# A nanobody against an Actinomycetes DUF1330 domain-containing protein

Target sequence: MLPFRPAGVHTADYSNSVPNWHPCPVAAWVISEVEVLDDERAARYRELAQDSIARYGGRYLARSAVPAALEGRWPDERRLVIVEFPSMQRAREWYASPEYSAALAVRQEALARRLLLVESLE

Starting nanobody, numbered sequentially like the target: QVKLEESGGGLVQAGGSLRLSCAASERTPNFNNMAWFRQAPGAEREFVAVIGKYGDNTYYADSVKGRFTISRDNAKVTVYLQMNNLKREDTAVYFCAVLRIRFDPDTVEARFYWGQGTQVTVSS

All structures and changes in binding described here are predictions, not measurements.

## Around target A96 and P98

Is N33F with L99N harmful or helpful?

Result: Very harmful, the prediction suggests. In the starting design, our first reference, CDR1's N33 hydrogen-bonds to target S101 and the backbone of A96 and S97, while CDR3's L99 rests against S101. Phenylalanine cannot make those bonds, and asparagine is less hydrophobic than leucine. The mutant cannot be placed reliably, and either replacement could be responsible.

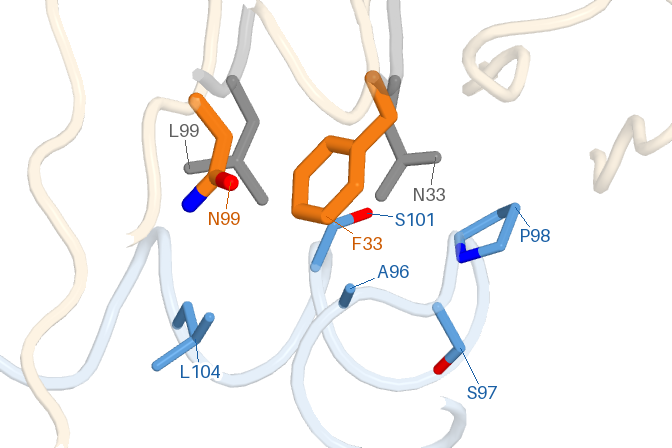
N33F and L99N near target A96, S97, P98 and S101, with old side chains gray, new ones orange and target residues blue. Dashes in these pictures mark polar contacts in a single prediction; a bond that most other predictions lack is treated as absent in the text.

Verdict on N33Q with L99D?

Result: Strongly detrimental to predicted binding. Glutamine keeps the amide but may overshoot N33's partners, while aspartate puts a charge where leucine packed. With the pose uncertain, both explanations remain inferences.

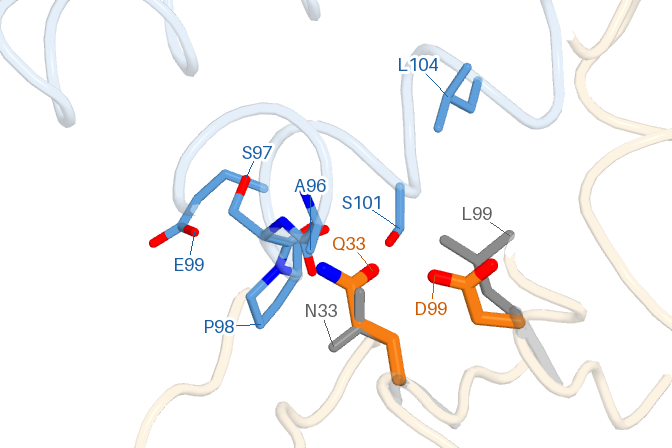
N33Q and L99D overlaid on the reference pose near target A96, S97, P98 and S101.

How does G52F affect recognition of the target?

Result: Predicted recognition suffers greatly, and no dependable pose emerges. G52 in CDR2 only grazes target P98. A ring may not fit here, or the loop may need glycine's flexibility.

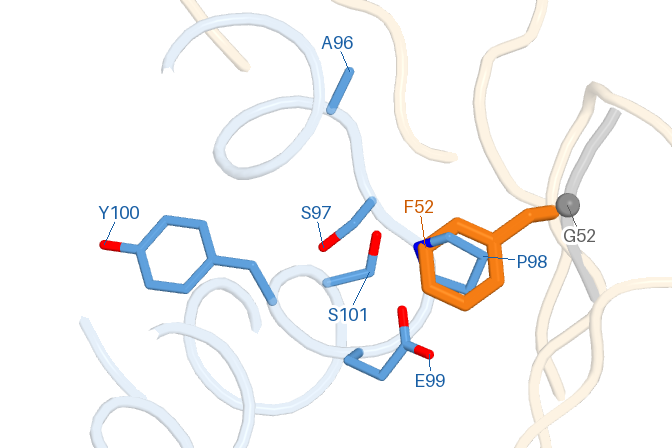
G52F overlaid on the reference pose near target S97, P98 and E99.

Do V50Q and I101F together harm or help?

Result: They are expected to do considerable harm. CDR2's V50 lies against target P98, and CDR3's I101 against Y95 and A96. Added polarity at the first or bulk at the second could spoil these hydrophobic contacts, but the mutant's placement is too uncertain to tell.

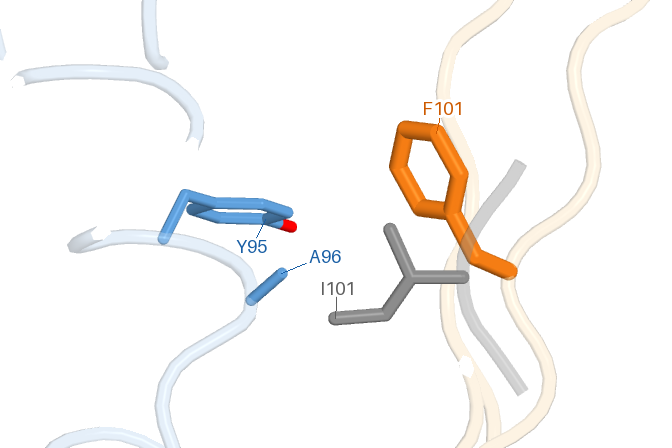
I101F overlaid on the reference pose beside target Y95 and A96.

## Along the target helix from P98 to V106

Verdict on F112I?

Result: Beneficial, as modelled. CDR3's F112 contacts target L104 and A105, whereas isoleucine keeps only A105. Elsewhere, framework residues F37 and F47 gain contacts with target V106 and L48 respectively, and binder Y59 loses target A102. The smaller hydrophobic side chain may let the framework settle closer. This mutant becomes the reference.

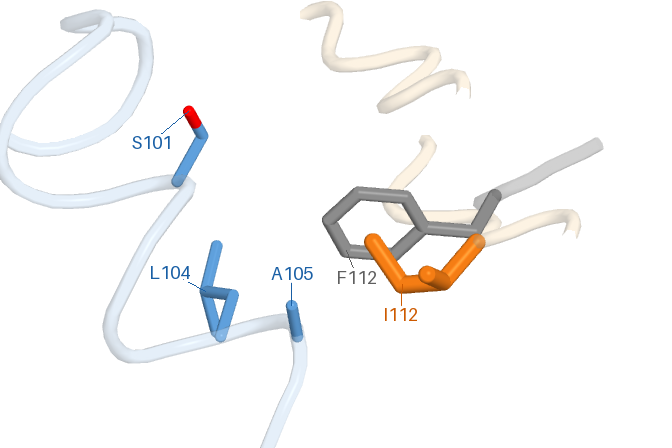
F112I beside target S101, L104 and A105.

What do N33Y, G52S and L99V do to recognition?

Result: Computed recognition falls sharply, leaving no trustworthy pose. Tyrosine may be too large for N33's place against target P98 and S101, serine may crowd the gap at G52, and valine shortens the side chain facing S101. Their effects cannot be separated here.

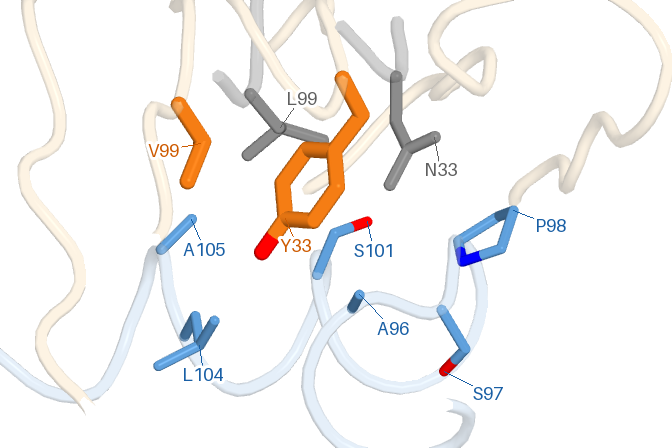
N33Y and L99V near target A96, S97, P98 and S101.

## CDR2 and CDR3 at the interface rim

Is N57D harmful or helpful?

Result: Neither, according to the prediction. Both side chains at this CDR2 position touch target P98. Aspartate brings a negative charge close to target E99, apparently at little cost. The reference stands.

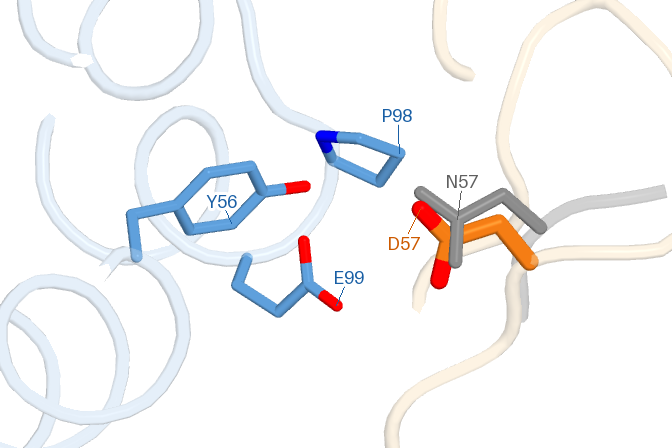
N57D near target Y56, P98 and E99.

Verdict on I51Y?

Result: Severely detrimental to expected binding, with no reliable placement. CDR2's I51 hardly meets target P98, so lost contacts explain little. This position usually faces a nanobody's core, where tyrosine could distort the loop's support.

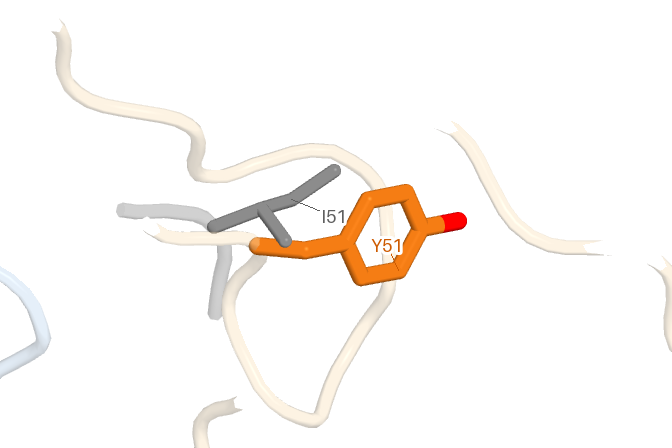
I51Y, with no target residue close enough to draw.

How does recognition respond to R102T?

Result: It looks essentially the same in the model. Neither side chain at this CDR3 position makes lasting contact with the target, which may be why the charge is dispensable. The reference keeps R102.

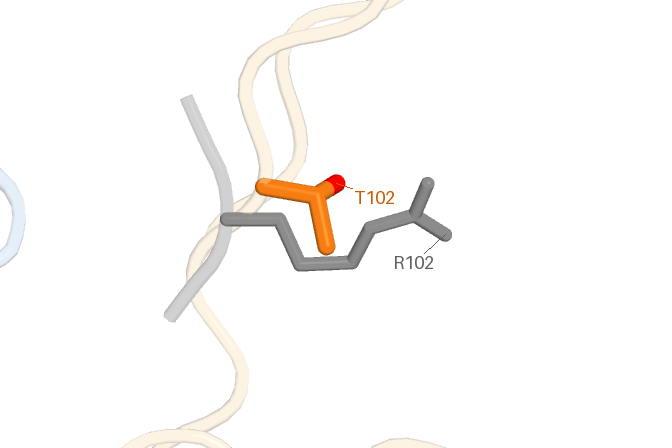
R102T, with no target residue close enough to draw.

Are L99V, D104S and D106R together harmful or helpful?

Result: Helpful, the model indicates. Valine preserves the contact with target S101, while CDR3 positions 104 and 106 have no persistent target contact before or after. Removing two negative charges and adding a positive one might suit this acidic target, but the contacts do not explain the gain. All three enter the reference. Since V99 is tolerated here, N33Y or G52S more likely caused the earlier loss.

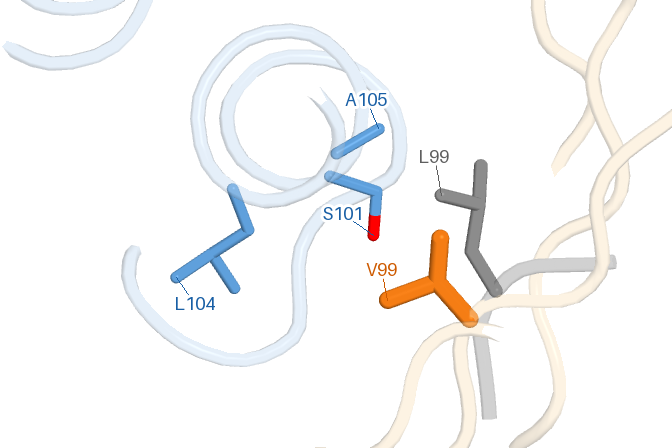
L99V beside target S101, L104 and A105.

## The central contacts

Verdict on N33M with Y59W?

Result: Highly detrimental, as computed, and the pose is unresolved. Methionine cannot reproduce N33's hydrogen bonds. CDR2's Y59 now hydrogen-bonds to target D51 and lies against D51, R55 and E99, and tryptophan removes its hydroxyl while adding bulk. Either loss could matter.

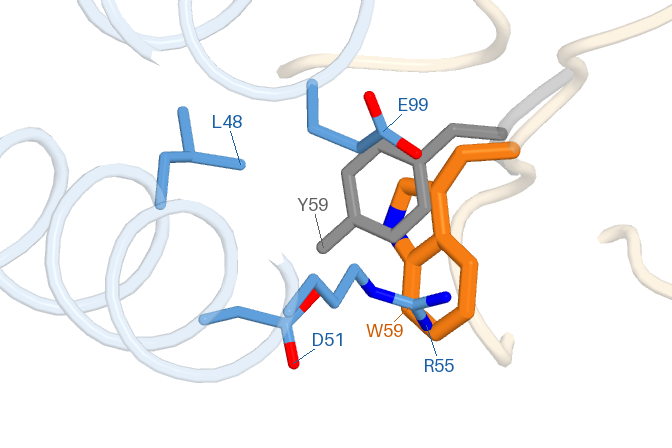
Y59W overlaid on the reference pose near target L48, D51, R55 and E99.

How is recognition affected by V50L, G52R and I112L?

Result: It is predicted to suffer badly, with no credible placement. V50L and G52R both add bulk near target P98, and I112L reshapes a side chain now touching both L104 and A105. G52R is a plausible suspect given G52F, but it is not isolated.

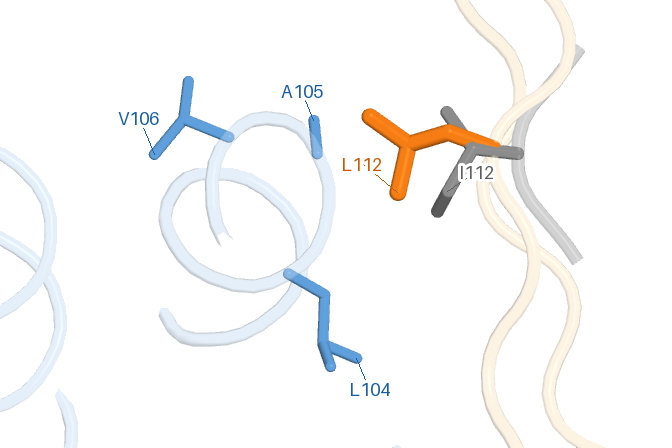
I112L overlaid on the reference pose near target L104, A105 and V106.

Does I112R harm or help?

Result: It does great harm to predicted binding. Isoleucine covers the nonpolar side chains of target L104 and A105, which offer a long, charged arginine no partner. That mismatch is a likely cause, though the mutant's pose is uncertain.

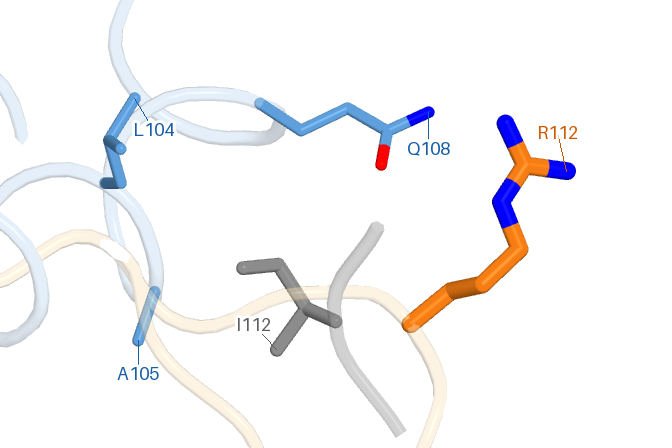
I112R overlaid on the reference pose near target L104, A105 and Q108.

## Target Y95 and the outer loops

Verdict on K53R with V108A?

Result: Beneficial to modelled binding. CDR2 position 53 stays positive and without regular target contact. In CDR3, alanine touches target Y95 just as valine does, so a methyl group seems sufficient. The contacts do not reveal which replacement helps, and both join the reference.

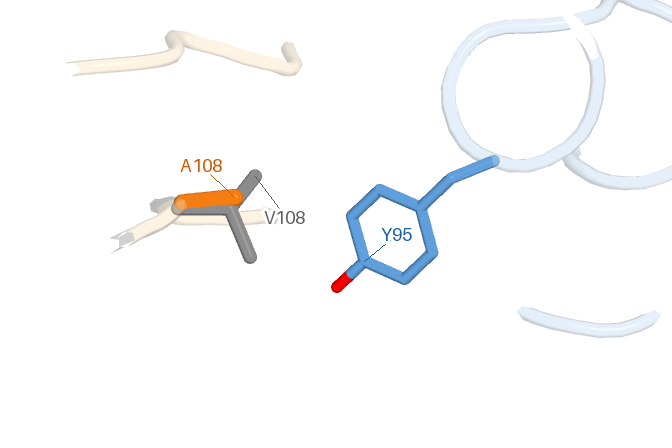
V108A beside target Y95.

What happens to recognition with Y54W and A110L?

Result: Little change is predicted. Neither ring at CDR2 position 54 consistently reaches the target. CDR3's A110 only brushes target Y95 and L104, whereas leucine settles against L104. However, binder I112 loses L104 and A105, so one contact may simply be traded for others. Neither replacement is kept.

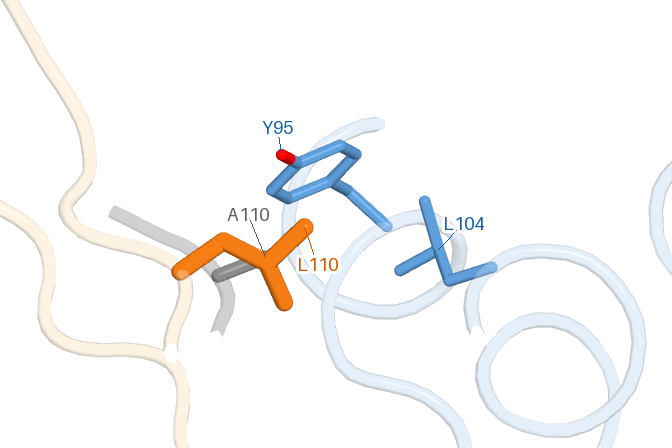
A110L near target Y95 and L104.

Are T28S, N32D and N57D together harmful or helpful?

Result: Neither, by the prediction. CDR1 positions 28 and 32 form no stable target contacts either way. D57 still touches target P98 and adds a hydrogen bond to Y56, perhaps offset by repulsion from nearby E99. The reference is unchanged.

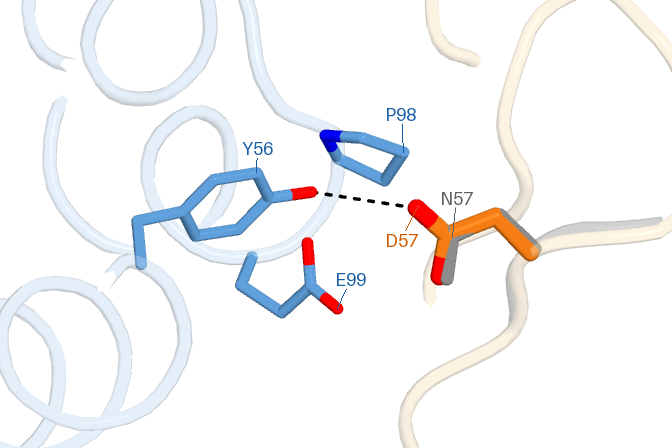
N57D near target Y56, P98 and E99.

Verdict on N30R?

Result: Neutral for expected binding. Neither asparagine nor arginine at this CDR1 position engages the target steadily, and added positive charge here brings no evident gain. N30 stays.

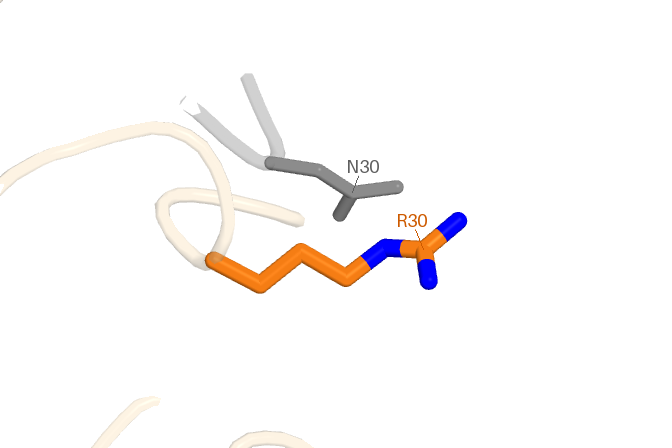
N30R, with no target residue close enough to draw.

## What the target favors

The best design carries K53R, L99V, D104S, D106R, V108A and F112I. It has a confidently modelled interface and is predicted to bind far better than the start.

Final sequence: QVKLEESGGGLVQAGGSLRLSCAASERTPNFNNMAWFRQAPGAEREFVAVIGRYGDNTYYADSVKGRFTISRDNAKVTVYLQMNNLKREDTAVYFCAVVRIRFSPRTAEARIYWGQGTQVTVSS

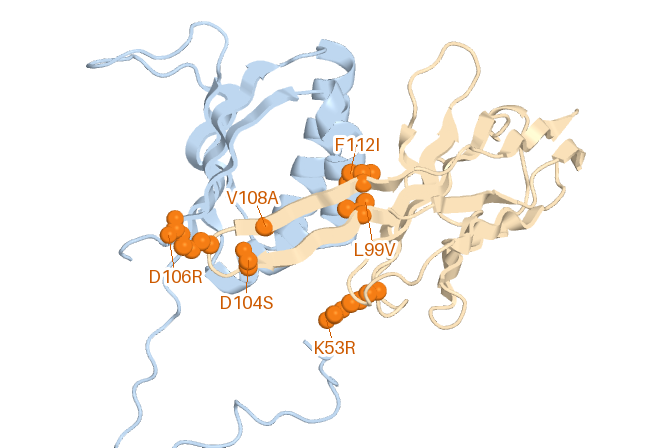
The whole final complex, with the target pale blue, the binder pale orange and side chains that differ from the start as orange spheres.

The predictions favor hydrophobic cover over the target's surface from Y95 to V106. Binder I101, F103 and A108 surround Y95, V50 meets P98, V99 meets S101, and I112 covers L104 and A105, where isoleucine beats phenylalanine and arginine fares far worse. Framework F37, F47 and W114 extend this cover across target A102, A105, V106 and L48.

Polar contacts complete the modelled interface. Binder N33 bonds to target S101 and the A96 and S97 backbone, Y59 bonds to D51, and E44 forms a salt bridge with R41. Every mutant lacking N33 fares far worse, although each also carries other replacements.

The predictions argue against bulky rings at binder positions 51 and 52, a positive charge at 112 and, less certainly, polar side chains at 50 and 99. Extra contacts at 57 or 110 bring no net gain in the mutants tried, while outlying positions such as 30 and 102 appear to tolerate change.